# Tuning a minibinder against a Planctomycetota hydrolase

The starting design was a 71-residue minibinder that laid a short strand and two helices against 1,4-dihydroxy-2-naphthoyl-CoA hydrolase from Planctomycetota. All structures and binding effects here were computed, and none was checked experimentally.

Target sequence: MSEPTGNAPFKTQRLVEFHDTDMAGIMHFASFFHYMESAEHEMIRSLGFSVHTEHEGQKLSFPRVSVSCDFHSPARSEDILDIAIRVTKIGTSSVSYDFRFTCEGREVATGAITAVCCSVTPGEPIAAVPLPSDIVEKLKTYAA

Starting binder: GKVEMKPPGMTYEQKMGILRSLIEKADEGDPDAAEAAELFIENIKRFALSEFSEEQREEFLRVVREFEARQ

This is the structural model for those sequences.
Amino acid sequence: MSEPTGNAPFKTQRLVEFHDTDMAGIMHFASFFHYMESAEHEMIRSLGFSVHTEHEGQKLSFPRVSVSCDFHSPARSEDILDIAIRVTKIGTSSVSYDFRFTCEGREVATGAITAVCCSVTPGEPIAAVPLPSDIVEKLKTYAA
Amino acid sequence: GKVEMKPPGMTYEQKMGILRSLIEKADEGDPDAAEAAELFIENIKRFALSEFSEEQREEFLRVVREFEARQ
């Protein structure tokens, strides 16, 4: 592998559970999106915040405006998926991540999520707001 | 093959709140907001449009046309 030009990715693992597979024991495409979501939340928790956080008394959320996954080879029940997450872009109010799924070194899938930092105030429309600077600094830990 | 999915759990009002807010920031010259708005518009067209009421669809498409005319 070539040397990385950014920081090391966030790494975690998931066992492919039987209920996440079809009758042939092959992981459903929809299950990859669930694994992406749980891995993203794990990464964010490791950075010391959550997708439902408050900043200076303002409740924030991170709705996802785009989610995709490209499938390269199947994953089967009982496979251990290695999941690597990189922060590919930090915008004013948006953040993008890429996901790499491997099984014993074999490329299984690659994914992408773009989320928007939003204020949540009861009785008012949800609206995009700038990412707080401390959150930006935390996200840089895994910047590609 | 690449597969895109509907982001779960957002009402029409939430989608439009986010979209209008991103468009406003894009109109003020924020290229990151413009990119995010374009991604969201494409996602909505692909996965949510068929679930909108006629009034909701007309509103959404008008907002999109006006945004695109200014870009």

The binder's N-terminal strand paired with a target strand through backbone hydrogen bonds to Val67, Cys69 and Phe71. Its first helix set Ile18 and Leu22 against a hydrophobic patch formed by the target's Pro63, Val116, Cys118, Ile126 and Ala128. Binder Asp30, in the following loop, hydrogen-bonded to target Thr92, while Asp32 and Glu35 in the second helix formed salt bridges with target Lys89.

Each round was compared with the baseline, meaning the best design up to that point.

## Round 1: p.Asp30Glu

With p.Asp30Glu, predicted affinity decreased. The binder's glutamate still touched target Thr92 but lacked the aspartate's hydrogen bond, and binder Asp32 lost its bond to the Thr92 backbone. Since the charge was unchanged, the extra methylene probably spoiled the geometry.

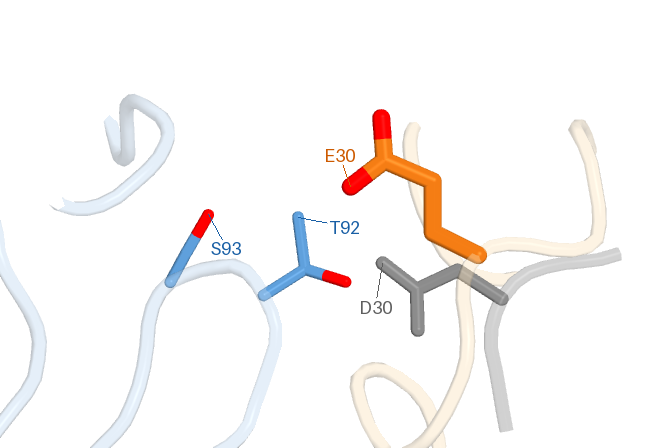
The p.Asp30Glu site near target Thr92 and Ser93, with the old side chain in gray, the new one in orange and target residues in blue. These views use one predicted model apiece and draw its polar contacts as dashes; the text counts only contacts that most of the models share.

## Round 2: p.Gly17Leu

The mutation p.Gly17Leu left predicted affinity essentially unchanged. In the binder's first helix, glycine had only grazed target Ile126 and Ala127, whereas leucine rested against Pro125 and Ile126. Binder Gln14 and Ser21 lost packing with target Ile126 and Ala128, respectively, which may have cancelled the benefit.

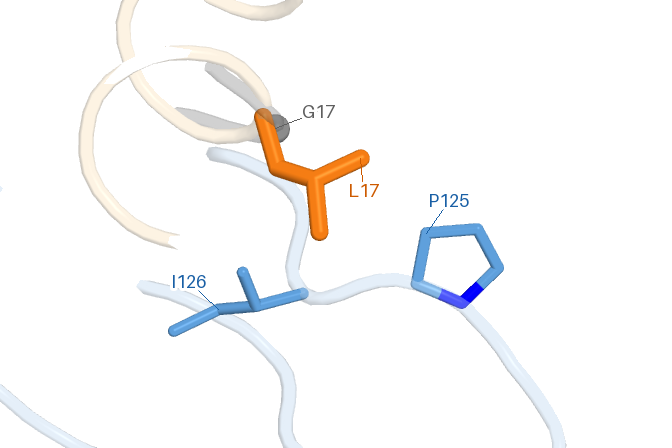
The p.Gly17Leu site beside target Pro125 and Ile126.

## Round 3: p.Ser21Ala/p.Asp30Asn

Under p.Ser21Ala/p.Asp30Asn, the modelled interface deteriorated sharply. Binder Ala21 still lay against target Ala127 and Ala128, but had no hydroxyl to bond to the Ala128 backbone. Binder Asn30 only brushed target Thr92, losing that hydrogen bond too. The binder's Gln14, Ile18 and Leu22 also shed contacts, suggesting a less snug first helix. Neither mutation could be blamed individually.

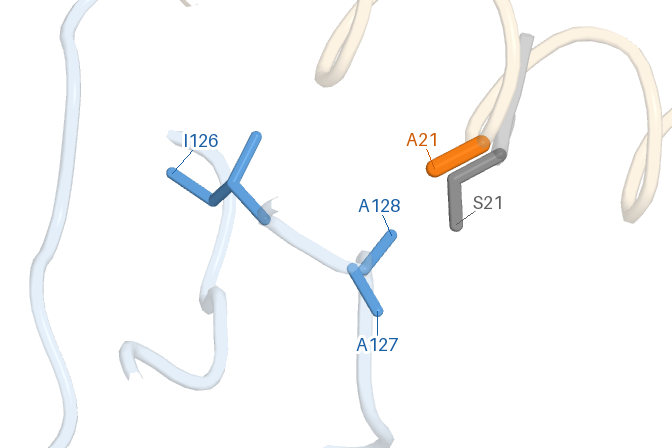
The p.Ser21Ala site with target Ile126, Ala127 and Ala128.

## Round 4: p.Lys2Met/p.Asp30Lys

Predicted affinity fell with p.Lys2Met/p.Asp30Lys. Lys2 in the binder's strand had leaned on target Asp70, while methionine found no lasting partner. Binder Lys30, long and unable to accept a hydrogen bond through its charged amine, scarcely reached target Thr92. The losses could not be separated, although this fitted the earlier results at position 30.

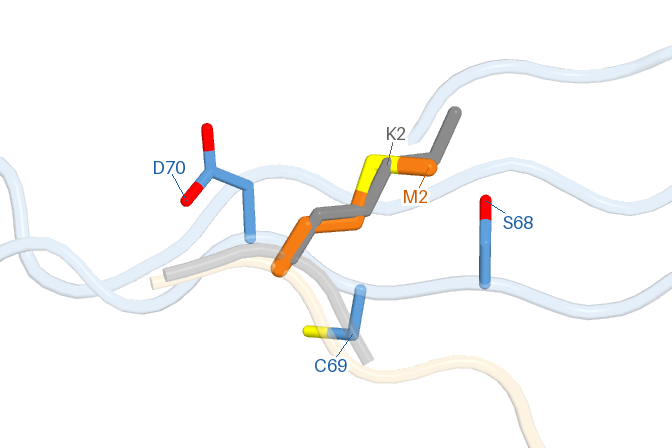
The p.Lys2Met site opposite target Ser68, Cys69 and Asp70.

## Round 5: p.Pro7His/p.Leu39Phe

The pair p.Pro7His/p.Leu39Phe made the modelled interface deteriorate. Pro7, in the loop after the binder's strand, had sat against target Arg64 and Val65, but histidine held no consistent contact. In the second helix, Phe39 kept leucine's contact with target Thr114 and added Ser66, while binder Glu4 slipped off target Ser68. Either ring may have been an awkward fit.

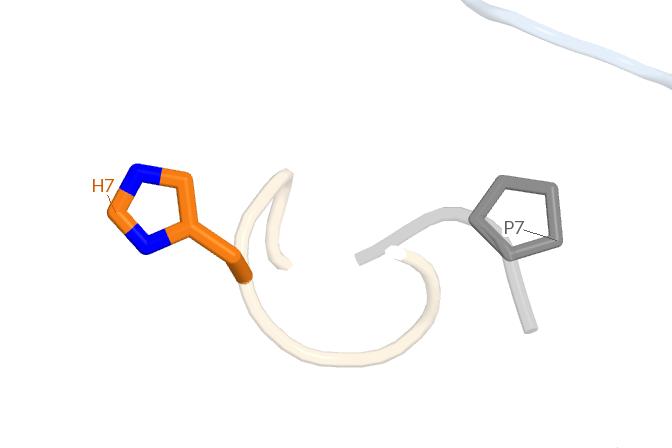
The p.Pro7His site, with the old binder overlaid on the new pose and no target residue near enough to draw.

## Round 6: p.Lys2Gly/p.Pro8Val

After p.Lys2Gly/p.Pro8Val, predicted affinity stayed about level. Binder Gly2 gave up the contact with target Asp70, and Val8 lacked proline's faint touch on target Arg64. The binder also lost Gly1's backbone bond to target Phe71 and Pro7's packing against Arg64. These peripheral contacts appeared dispensable, which cast more suspicion on p.Asp30Lys in round 4.

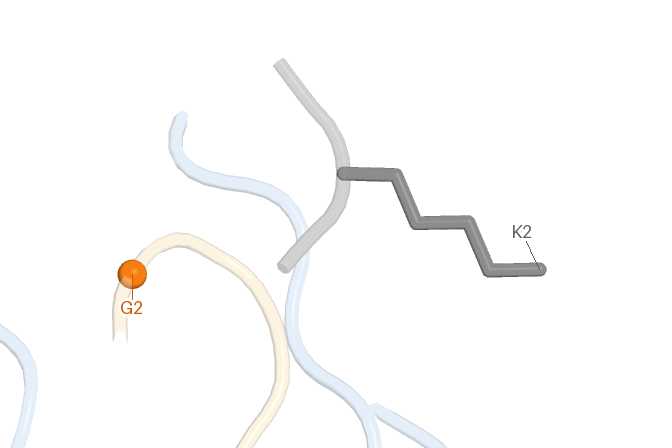
The p.Lys2Gly site, with the old binder superimposed on the new pose and no target residue within drawing range.

## Round 7: p.Met10Val

Introducing p.Met10Val decreased predicted affinity. This binder loop methionine had lightly touched target Pro63 and Arg64, and the shorter, branched valine made no stable contact. Reach may have mattered, but so faint a contact did not fully explain the result.

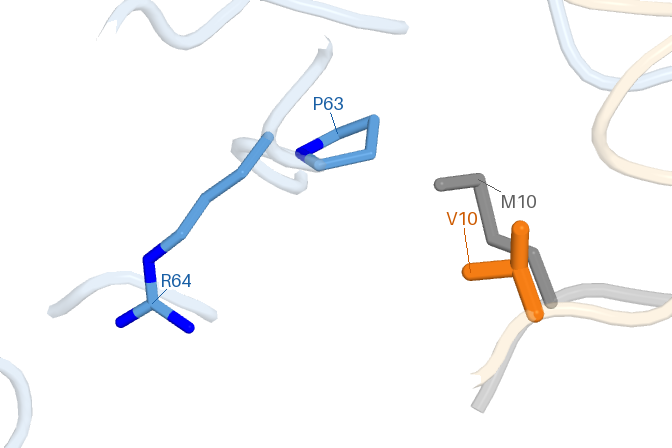
The p.Met10Val site near target Pro63 and Arg64.

## Round 8: p.Glu4Tyr/p.Pro7Ala

With p.Glu4Tyr/p.Pro7Ala, the modelled interface improved, and this became the baseline. Binder Tyr4 lay against target Ser68, as glutamate had, while Ala7 retained only a glancing contact with target Arg64. Binder Met5, Asp32 and Leu39 gained packing against target Val67, Lys89 and Ser66, respectively, although Asp32 lost its bond to the Thr92 backbone.

Tyrosine generally suits β-strands, and alanine frees a backbone that proline restrains, so either might have helped the binder settle. Neither was tested alone.

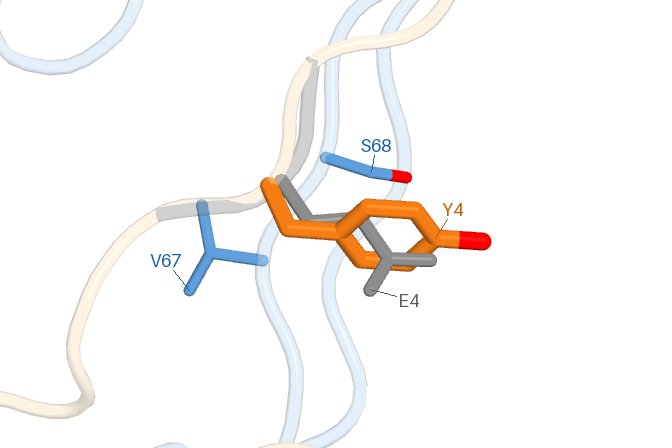
The p.Glu4Tyr site alongside target Val67 and Ser68.

## Round 9: p.Lys25Arg

Predicted affinity hardly moved with p.Lys25Arg. Lysine in the binder's first helix had rested on target Ala128. Arginine hydrogen-bonded to that residue's backbone and reached Val129 and Pro130, while binder Ser21 lost its packing against Ala128. A new bond in an exposed spot may gain little, since it replaces bonds to water.

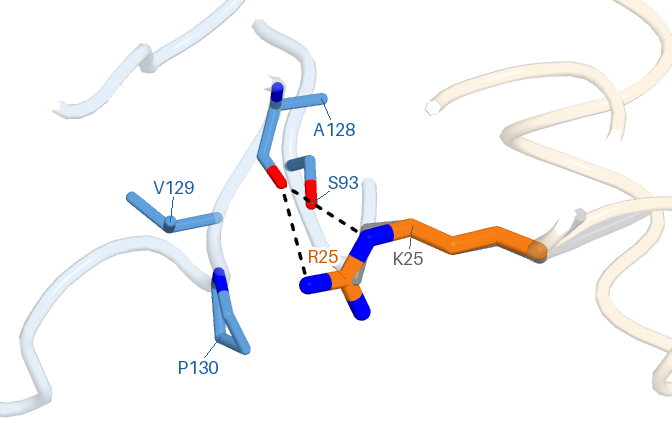
The p.Lys25Arg site with target Ser93, Ala128, Val129 and Pro130.

## Round 10: p.Ala36Gln

The modelled interface deteriorated with p.Ala36Gln. Alanine in the binder's second helix had just skimmed target Val65, Ser94 and Val116, whereas glutamine pressed against the last two. Binder Asp32 gained hydrogen bonds to target Ser94 and the Thr92 backbone but lost packing against Lys89. The binder's Asp30 also lost its Thr92 bond, and Gln14 left target Ile126. A larger polar group in this partly hydrophobic space probably disturbed its neighbours.

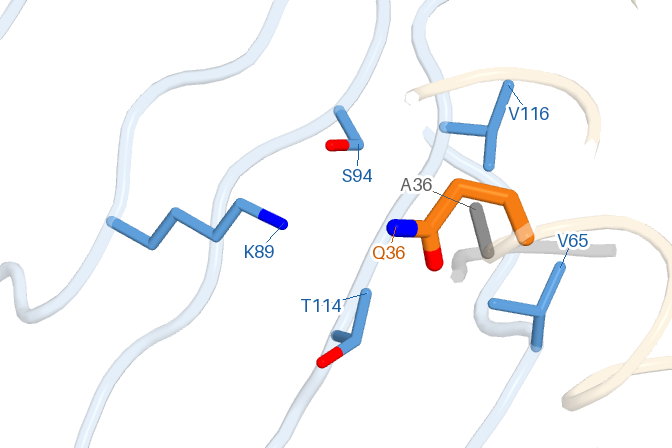
The p.Ala36Gln site among target Val65, Lys89, Ser94, Thr114 and Val116.

## Round 11: p.Lys25Arg/p.Arg57Lys

Combining p.Lys25Arg/p.Arg57Lys made no appreciable difference to predicted affinity. Binder Arg25 again bonded to the target's Ala128 backbone and touched Val129 and Pro130. Position 57, in the binder's third helix, engaged the target with neither side chain. Binder Val3 lost contact with target Phe33, without an evident net cost.

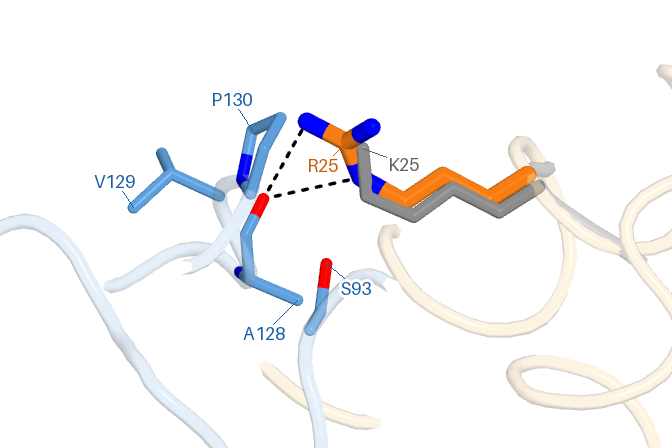
The p.Lys25Arg site in the double mutant, near target Ser93, Ala128, Val129 and Pro130.

## Round 12: p.Asp32Arg

For p.Asp32Arg, predicted affinity decreased. Arginine preserved the binder's packing against target Lys89 and Gly91, but the salt bridge gave way to a positive charge close to Lys89. Swapping attraction for repulsion was the likely cause.

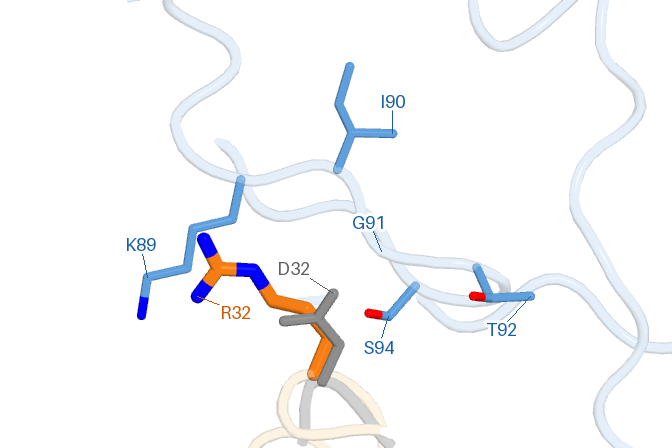
The p.Asp32Arg site facing target Lys89, Gly91 and Thr92.

## Round 13: p.Leu22Lys

Predicted affinity dropped steeply with p.Leu22Lys. Binder Leu22 had nestled against target Val116 and Ala128, and the lysine variant could not be placed reliably on the target, so its contacts were unknown. Burying a charge against these nonpolar residues was presumably too costly.

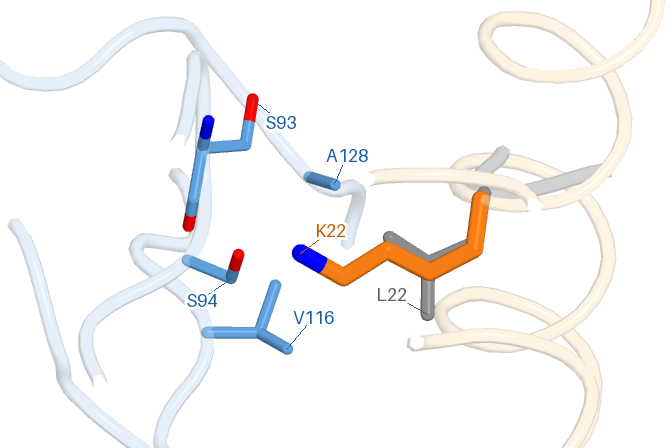
The p.Leu22Lys variant laid onto the earlier design's pose, near target Ser93, Ser94, Val116 and Ala128.

## Round 14: p.Leu22Met/p.Asp32Glu

The combination p.Leu22Met/p.Asp32Glu lowered predicted affinity. Binder Met22 kept leucine's contacts with target Val116 and Ala128. Binder Glu32 stayed against target Gly91 but lost both the packing and the salt bridge with Lys89. New contacts from binder Lys25 to target Ser93 and binder Glu35 to Lys89 did not compensate. The missing bridge was a plausible cause, though methionine's different shape could have contributed.

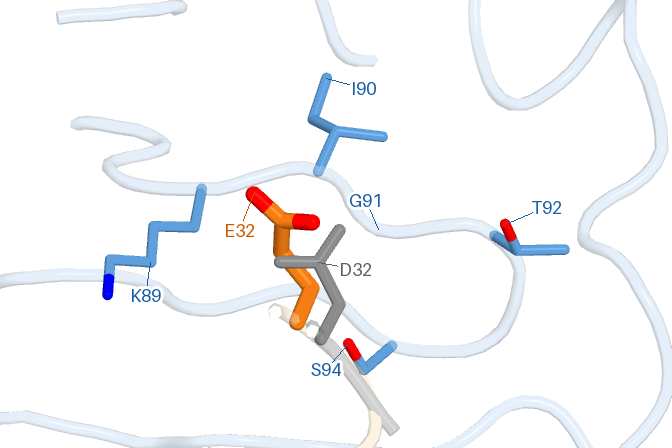
The p.Asp32Glu site beside target Lys89, Gly91 and Thr92.

## Round 15: p.Pro8Glu

Predicted affinity increased with p.Pro8Glu, which was carried into the baseline. Neither proline nor glutamate at this binder loop position held a persistent contact with the target, so contacts did not explain the gain. Longer-range attraction to target Arg64 was one possibility. Simply removing proline seemed a weaker explanation, since the earlier variant containing Val8 had brought no gain.

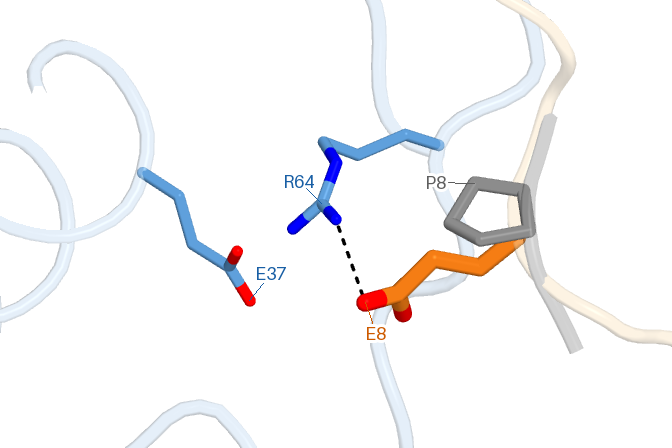
The p.Pro8Glu site with target Glu37 and Arg64.

## Round 16: p.Lys25Arg

On the updated baseline, p.Lys25Arg left the modelled interface about as good as before. Binder Arg25 once more replaced lysine's simple contact with target Ala128 by a backbone hydrogen bond and packing against Val129 and Pro130. Those additions again brought no clear advantage, and lysine stayed.

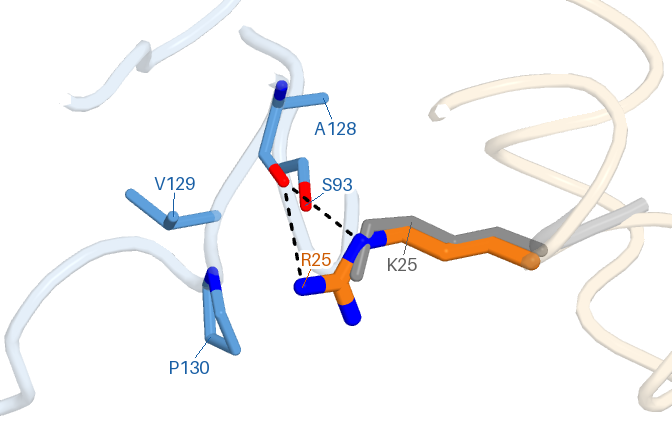
The p.Lys25Arg site on the updated baseline, with target Ser93, Ala128, Val129 and Pro130.

## The resulting design

The best design carried p.Glu4Tyr/p.Pro7Ala/p.Pro8Glu. Its interface was modelled with confidence, and its predicted affinity exceeded that of the start.

Final binder: GKVYMKAEGMTYEQKMGILRSLIEKADEGDPDAAEAAELFIENIKRFALSEFSEEQREEFLRVVREFEARQ

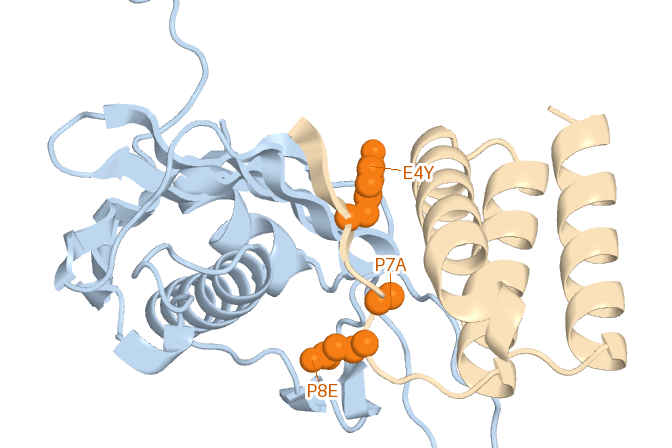
The whole final complex, with the target in pale blue, the binder in pale orange and side chains differing from the start as orange spheres.

## What this target wants from a binder

The predictions favored a strand paired with target Val67 and Cys69, with binder Val3 and Met5 covering target Phe33. They also favored a nonpolar helix face, with binder Ile18 and especially Leu22 on the patch around target Val116 and Ile126. Binder Leu39 and Phe40 added packing against target Thr114 and Val65. Of these residues, Val3, Met5, Ile18 and Phe40 were never varied, so their support came from contacts alone.

Around that core, the models preferred short polar side chains on the binder: Asp30 for target Thr92, Asp32 alongside Glu35 for target Lys89, and probably Ser21 for the target's Ala128 backbone. The gains came in and just after the binder's strand, from Tyr4 with Ala7 and from Glu8, while added bulk at positions 17 and 25 made little difference.

The predictions argued against putting a charge at binder position 22, a positive side chain facing target Lys89, a longer acid at 30, glutamine in place of the small Ala36, or valine in place of Met10.